Mutations in a minibinder against a Vallitalea transcriptional repressor

The starting design is a helical minibinder of 94 residues that sits against a transcriptional repressor from Vallitalea, mainly through its own second and third helices. Structures and outcomes alike are computed rather than measured, with each effect drawn from a comparison of predicted complexes.

Target sequence, possibly one domain of the protein: MKTSSNANQVMNDLMEKMDIRMTYQRKIILSILIDNIDKHLTANEIYSLIKVKNDVIGMATIYRTIDILLDKGIVIKHDFGDSAAKYELEIEKNKNHHHLICKKCGKVIEVSGLLKEDFYEKILREKGFQCTEYRLKIFGYCDKCRS

Starting design: MIEEKIKELKKELKEYKEWWKALEKGDYENFNLEKLPFELIKDAYKDHGKEIKDPEEPGLPEDPELKMDFLDNIDDEIALLEIKLKKLKKELKQ

Here is the predicted structure of the unmutated complex.
């Protein structure tokens, strides 16, 4: 398995952050996540992508690896209720994102910079609650599903 | 009860580490076959698309790739046990 030069840079950054041995399974799963850095993947999607690369790693191995990566803070888990959990790398590029979630197909669209600070002044006025941070999940229908 | 779980996890972790060392060196005389982690052997076979001929008999993989994947599965279990142990020790301090 080979990675691009940008993917190698991301892998090296993750290796510096990680204090674990890089097994064959861990390296392959990380490379799938790096190659799909802008996506949120289910474990089944990771399995399928590994098969596209002419390799096979069983689901039990994938879940064990994901659990290790979650504990190390390398991967984050997105639980959207009715659909399977999705995973992505915890890197600088993916932080501070709000999510638009399609209720029909489960598509996740990342957005940033949506809310102005006057929103929490309204909450303070109406509820007496002092906001320090917020993260939004906005549910609706994507362009394909809203018709 | 937390102290008892920690003691059990430490014992289990020691056993997995001993298995890993024995398998890496090829030293099978000290294996406790009753405690062999068959699920991890099955997972290694699945990762190669192969079937186990006799799932009730404790057969160690002879194929080098299967042996390496089995060693990697043991290493993953060691990491997960260390995570569980770390979590329980944190709870005990509270």
């Amino acid at each position: 398995m080979k990675t691009s030069s940008n993917a190698n840079q991301v892998m090296n950054d993750l290796m510096e952050k990680m204090d674990i041995r890089m097994t064959y399974q861990r390296k392959i799963i990380l490379s799938i996540l790096i190659d799909n850095i802008d996506k949120h993947l289910t474990a089944n999607e990771i399995y399928s992508l590994i098969k596209v690369k002419n390799d096979v790693i069983g689901m039990a191995t994938i879940y064990r690896t994901i659990d290790i990566l979650l504990d190390k803070g390398i991967v984050i888990k997105h639980d959207f209720g009715d659909s399977a959990a999705k995973y992505e790398l915890e890197i600088e590029k993916n932080k501070n994102h709000h999510h638009l979630i399609c209720k029909k197909c489960g598509k996740v669209i990342e957005v940033s910079g949506l809310l102005k600070e006057d929103f929490y002044e309204k909450i303070l006025r109406e509820k007496g609650f002092q906001c320090t941070e917020y993260r939004l999940k906005i549910f609706g229908y994507c362009d394909k599903c809203r018709s | 009860m937390i102290e008892e779980k920690i003691k059990e996890l430490k014992k289990e972790l020691k056993e997995y580490k001993e298995w890993w060392k024995a398998l890496e060196k090829g030293d099978y005389e000290n294996f406790n076959l009753e405690k062999l982690p068959f699920e991890l052997i099955k997972d290694a076979y699945k990762d190669h698309g192969k079937e186990i001929k006799d799932p009730e008999e404790p057969g160690l993989p002879e194929d080098p790739e299967l042996k390496m994947d089995f060693l990697d599965n043991i290493d993953d279990e060691i990491a997960l046990l260390e995570i569980k142990l770390k979590k329980l020790k944190k709870e005990l301090k509270q």

Along binder helix 3, Asp72 lies against target Thr23 and Gln25, Asp75 forms salt bridges with target Arg21 and Arg26, and Asp76 also pairs with that Arg26. Further on, binder Ala79, Leu80 and Ile83 cover a target helix bearing Arg64, Ile68 and Asp71. From binder helix 2, Asp43 pairs with target Arg64, and Asp47 hydrogen-bonds to target Thr61 and the Gly58 backbone. Binder helix 1 rests Trp20 on target Arg21.

All mutations are in the binder. Each mutant is built on and compared with the reference, the best design up to that point.

Mutant 1. D76L underperforms the starting design in silico. The aspartate on helix 3 pairs with target Arg26 and leans on target Ile68, whereas the leucine mutant has no reliably predicted placement. Leucine could suit the isoleucine, but it probably leaves the arginine short of a polar partner.

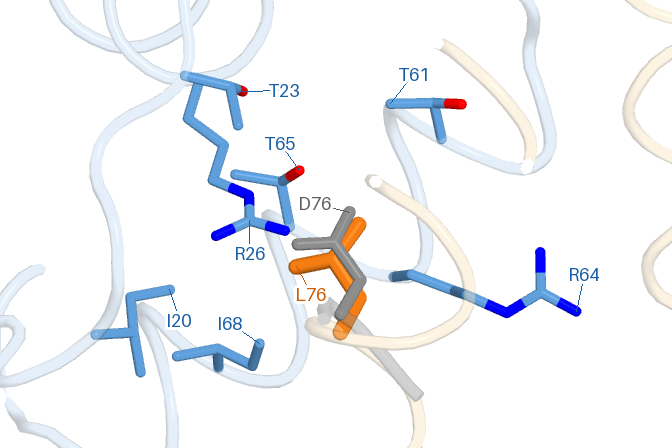
D76L near target Arg26, Thr65 and Ile68, with the old side chain in gray, the new one in orange and target residues in blue. Dashes in these pictures mark polar contacts in a single prediction; the text counts only contacts that most of the models share.

Mutant 2. D69H outperforms the reference in silico and is carried forward. The helix 3 aspartate only grazes target Tyr24 and Gln25, while histidine settles against the tyrosine. Target Gln25 also gains hydrogen bonds with binder Asp76 and the backbone of binder Asp72. An imidazole ring is plausibly a better neighbour for an exposed aromatic group than a carboxylate is.

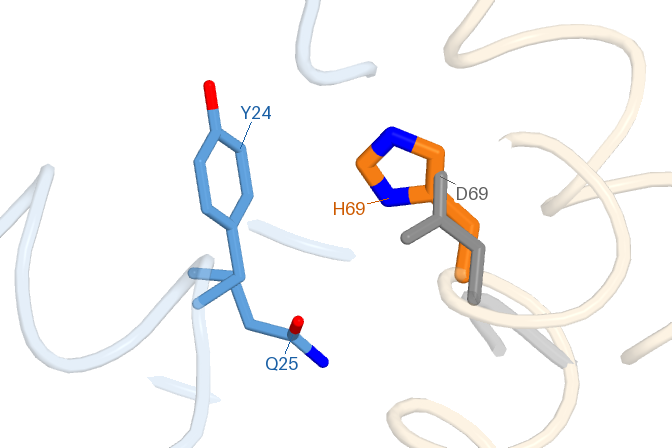
D69H beside target Tyr24 and Gln25.

Mutant 3. D47A+D72T underperforms by a wide margin in silico. In the reference, binder Asp47 touches target Ile57 and hydrogen-bonds to target Thr61 and the Gly58 backbone, while binder Asp72 bonds to the backbone of target Tyr24. The mutant yields no dependable complex. Losing two carboxylates able to accept backbone hydrogen bonds is a likely cause, though their shares cannot be separated.

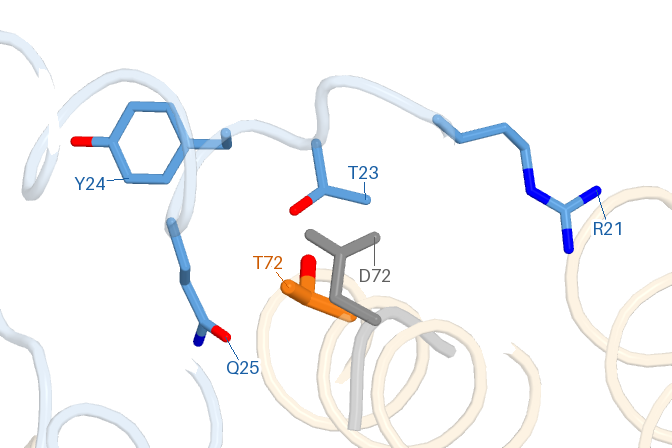
D72T among target Arg21, Thr23, Tyr24 and Gln25.

Mutant 4. With I83V, the design heavily underperforms the reference in silico. The isoleucine, late in helix 3, reaches target Ile68 and Asp71; with valine, the binder's position on the target becomes uncertain. Shorter reach may weaken this end of the interface, although the effect is large for a single carbon.

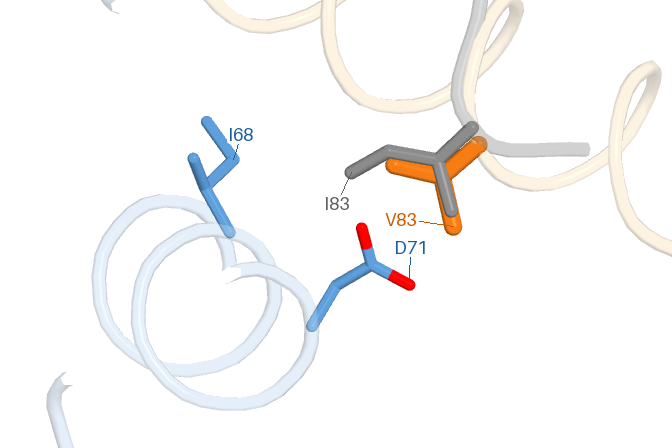
I83V facing target Ile68 and Asp71.

Mutant 5. L80M underperforms in silico. Leucine on helix 3 lies against target Arg64 and Ile68, and methionine keeps the isoleucine contact but exchanges the arginine for target Asp67. Both side chains are hydrophobic, so shape may be what matters, with branched leucine fitting the arginine's aliphatic stem better than a flexible chain does.

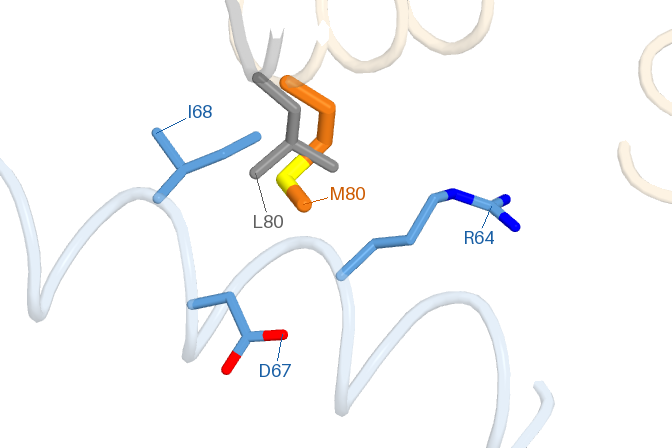
L80M with target Arg64, Asp67 and Ile68.

Mutant 6. I83P underperforms the reference in silico. Proline keeps isoleucine's contact with target Asp71 but gives up target Ile68. Elsewhere, binder Asp72 loses its backbone hydrogen bond to target Gln25, and binder Asp47 gains contact with target Thr61. Proline is short and may distort helix 3, but the contacts do not explain why it costs less than valine.

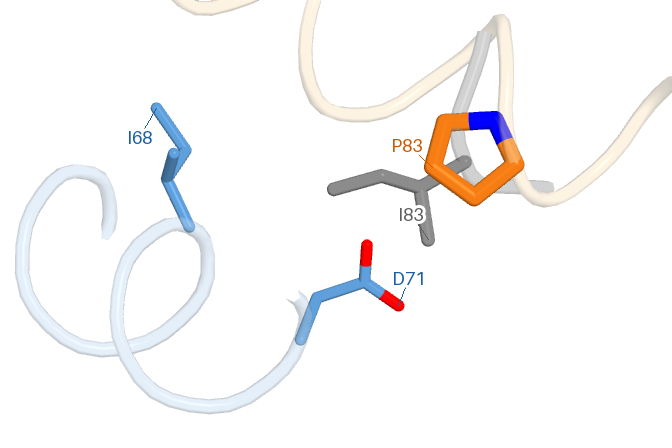
I83P next to target Ile68 and Asp71.

Mutant 7. D76S outperforms in silico, giving a reference that carries D69H+D76S. The aspartate's salt bridge to target Arg26 becomes a serine hydrogen bond, and its contacts with target Gln25 and Ile68 disappear. Binder Asp47 leaves target Ile57, gaining a hydrogen bond to target Gln25 and packing against target Thr61. Binder Asp72 loses its backbone bond to target Gln25, and binder Asp75 loses touch with target Thr23. Taken with the leucine result, this suggests a tight site that suits a small polar group.

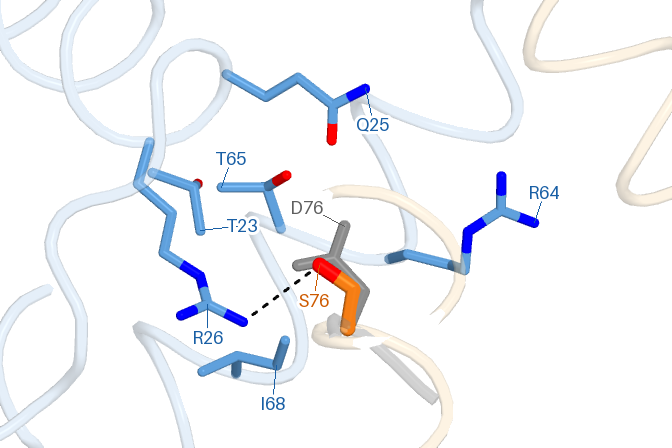
D76S surrounded by target Gln25, Arg26, Thr65 and Ile68.

Mutant 8. W20Y comes out level with the reference in silico, so tryptophan stays. In the reference this helix 1 residue only brushes target Arg21, whereas tyrosine hydrogen-bonds to it. The new bond brings no evident benefit, perhaps because water competes well for polar groups at the rim of an interface.

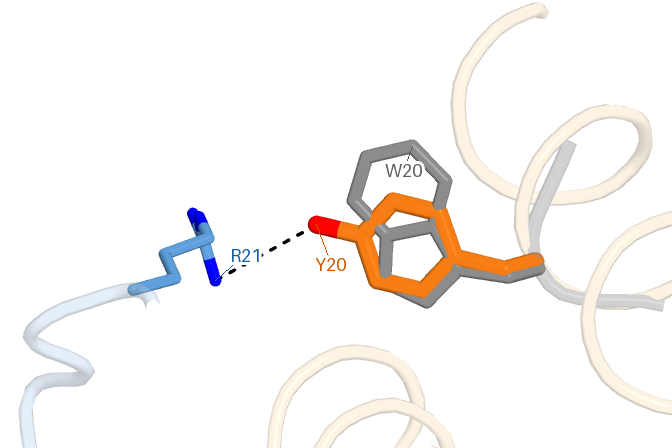
W20Y alongside target Arg21.

Mutant 9. H69N+L80F underperforms badly in silico. Binder His69 normally covers target Tyr24, and binder Leu80 now fits among target Arg64, Asp67 and Ile68. No trustworthy arrangement is predicted once both are replaced. Asparagine offers the tyrosine no ring, and phenylalanine may be too bulky for the leucine site; either or both could be responsible.

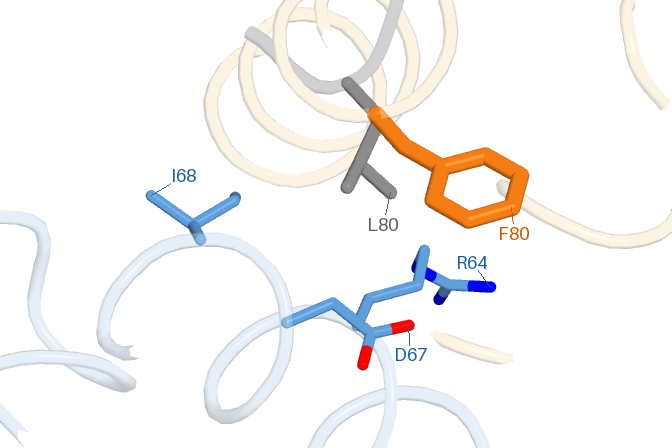
L80F near target Arg64, Asp67 and Ile68.

Mutant 10. D72L greatly underperforms the reference in silico. Leucine still touches target Thr23 and Gln25 and adds target Thr61, but it cannot make the aspartate's hydrogen bond to the backbone of target Tyr24. Binder Asp47 also rearranges, trading its bonds to target Gln25 and Gly58 for one to the backbone of target Ala60. The aspartate at binder position 72 probably caps the start of a target helix, where free amide groups welcome a negative charge, and extra packing seems a poor substitute.

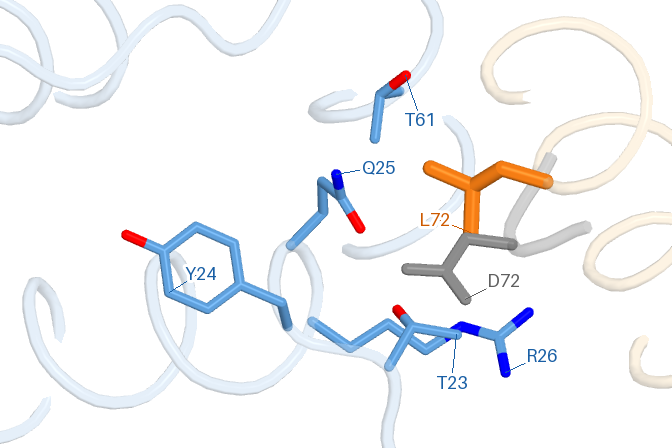
D72L with target Thr23, Tyr24, Gln25 and Thr61.

Mutant 11. For D75W+L80M, the underperformance in silico is large. Tryptophan removes the charge that links binder Asp75 to target Arg21 and Arg26, methionine replaces the leucine lying on the target's Ile68 helix, and the docking becomes uncertain. L80M alone costs less on an earlier reference, which suggests that the missing salt bridges add to the damage.

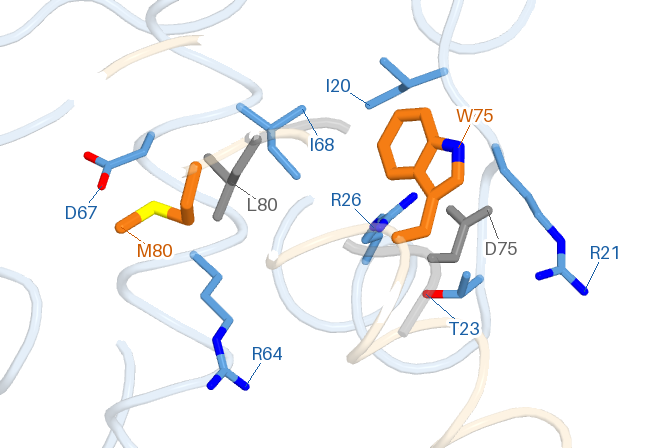
D75W+L80M with target Arg21, Arg26, Arg64, Asp67 and Ile68.

Mutant 12. D43Y underperforms in silico. The helix 2 aspartate forms a salt bridge with target Arg64, which tyrosine merely skims. The backbone of binder Asn73 picks up a hydrogen bond to that arginine, but binder Asp47 loses its bond to target Gln25 and its packing against target Thr61, and binder Leu80 parts from target Asp67. Charge pairing appears to serve this spot better than aromatic bulk.

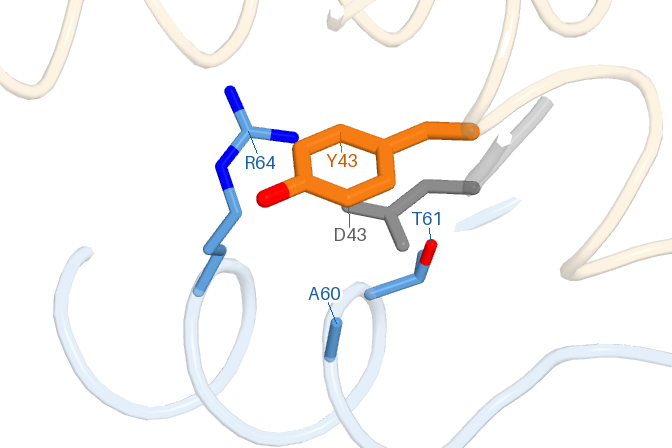
D43Y beside target Ala60, Thr61 and Arg64.

Mutant 13. E77D+I83N underperforms the reference severely in silico. On helix 3, Glu77 has only a glancing contact with target Arg64, while Ile83 rests on target Asp71. The mutant cannot be placed with confidence. The valine and proline results make the loss of isoleucine the likelier cause, but E77D is not tested alone.

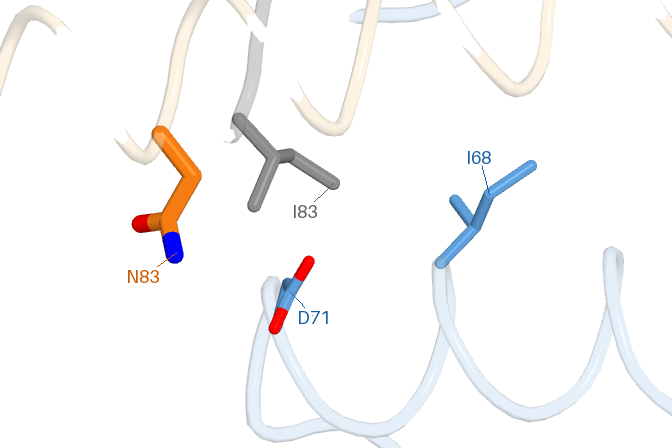
I83N opposite target Ile68 and Asp71.

Mutant 14. With L40M+A79G, the design strongly underperforms in silico. Binder Leu40 on helix 2 lightly touches target Arg64, and binder Ala79 on helix 3 sits on target Ile68. Neither replacement holds a consistent contact, although binder Asp75 now meets target Thr23 and binder Ser76 meets target Arg64. Glycine removes a methyl group and tends to loosen helices, a plausible explanation that does not rule out a cost from methionine.

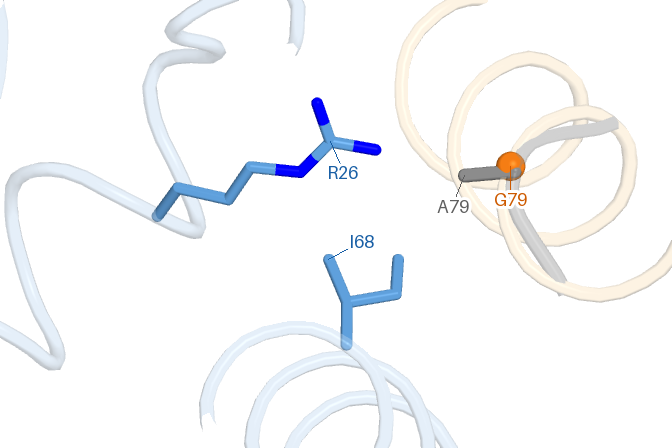
A79G near target Arg26 and Ile68.

Mutant 15. H48A+A79V outperforms the reference in silico, and both mutations are kept. Binder His48 on helix 2 has no lasting contact with the target, and alanine just reaches target Val56. At binder position 79, valine keeps the contact with target Ile68 and extends to target Ile20. Binder Asp75 gains target Thr23, while binder Leu80 loses target Asp67. Spanning two isoleucines with a larger hydrophobic group is an appealing explanation, but the gain belongs to the pair.

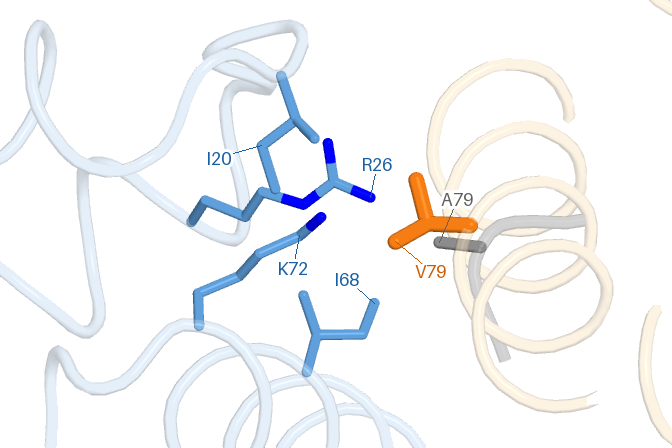
A79V among target Ile20, Arg26, Ile68 and Lys72.

Mutant 16. D75S+L80V underperforms the new reference by a long way in silico. Binder Asp75 pairs with target Arg21 and Arg26, and binder Leu80 lies across target Arg64 and Ile68. With both shortened, no convincing binding mode emerges. Serine lacks the charge and valine has less reach, so the polar and hydrophobic patches may suffer together.

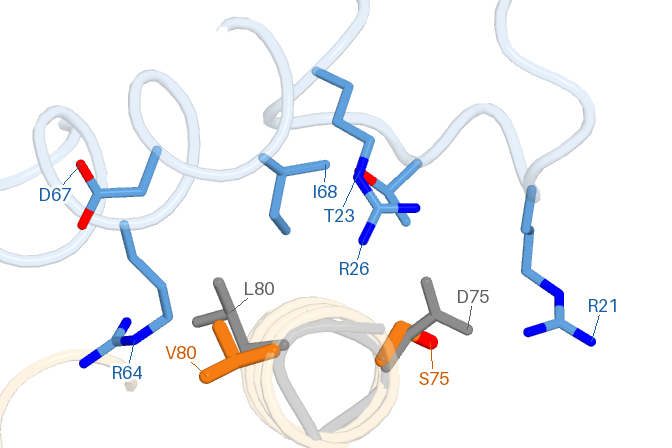
D75S+L80V laid onto the reference's pose, with target Arg21, Arg26, Arg64 and Ile68.

Mutant 17. D75W+S76E underperforms sharply in silico. Tryptophan stays against target Arg21 and Thr23 but forfeits both of the aspartate's salt bridges. Glutamate turns serine's hydrogen bond with target Arg26 into a salt bridge, bonds to target Thr23 and touches target Ile68. Binder Asp72 gains a salt bridge to target Arg21, yet binder Asp47 and His69 both lose hydrogen bonds to target Gln25. Both arginines thus find new partners without rescuing the design, possibly because two larger side chains disturb the surrounding polar network.

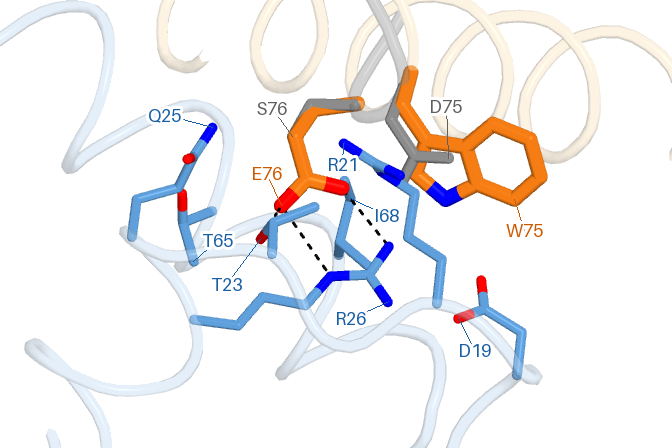
D75W+S76E with target Arg21, Thr23, Gln25, Arg26 and Ile68.

The best design of the series is mutant 15, which carries H48A+D69H+D76S+A79V. It far outperforms the starting design in silico, and its interface is predicted with confidence.

Final design: MIEEKIKELKKELKEYKEWWKALEKGDYENFNLEKLPFELIKDAYKDAGKEIKDPEEPGLPEDPELKMHFLDNIDSEIVLLEIKLKKLKKELKQ

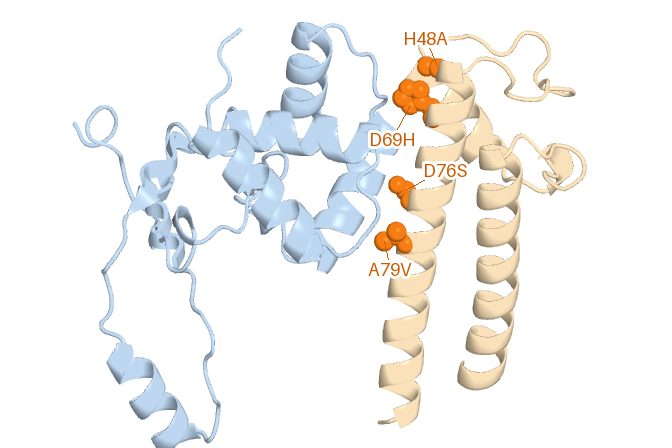
The whole final complex, with the target in pale blue, the binder in pale orange and side chains that differ from the start as orange spheres.

Against this target, the predictions favor a binder with precisely placed acidic groups. Binder Asp75 faces target Arg21 and Arg26, and binder Asp43 faces target Arg64. Binder Asp72 engages the target backbone at Tyr24 and Gln25, while binder Asp47 ties together target Gln25, Gly58 and Thr61. Single mutations support the aspartates at binder positions 43 and 72, whereas the case for 47 and 75 rests on contacts and double mutants. Acid is not preferred everywhere: binder position 69 does better with histidine against target Tyr24, and position 76 with a small serine that hydrogen-bonds to target Arg26.

Further along helix 3, the predictions favor branched aliphatic side chains: binder Val79, tested together with Ala48, against target Ile20 and Ile68, binder Leu80 across target Arg64 and Ile68, and binder Ile83 by target Asp71. Binder position 20 accepts tryptophan or tyrosine. The computed results argue against replacing the anchoring aspartates with hydrophobic or aromatic residues, putting a bulky group at binder position 76, stripping the side chain from 79, or assuming that conservative swaps at 80 and 83 are harmless.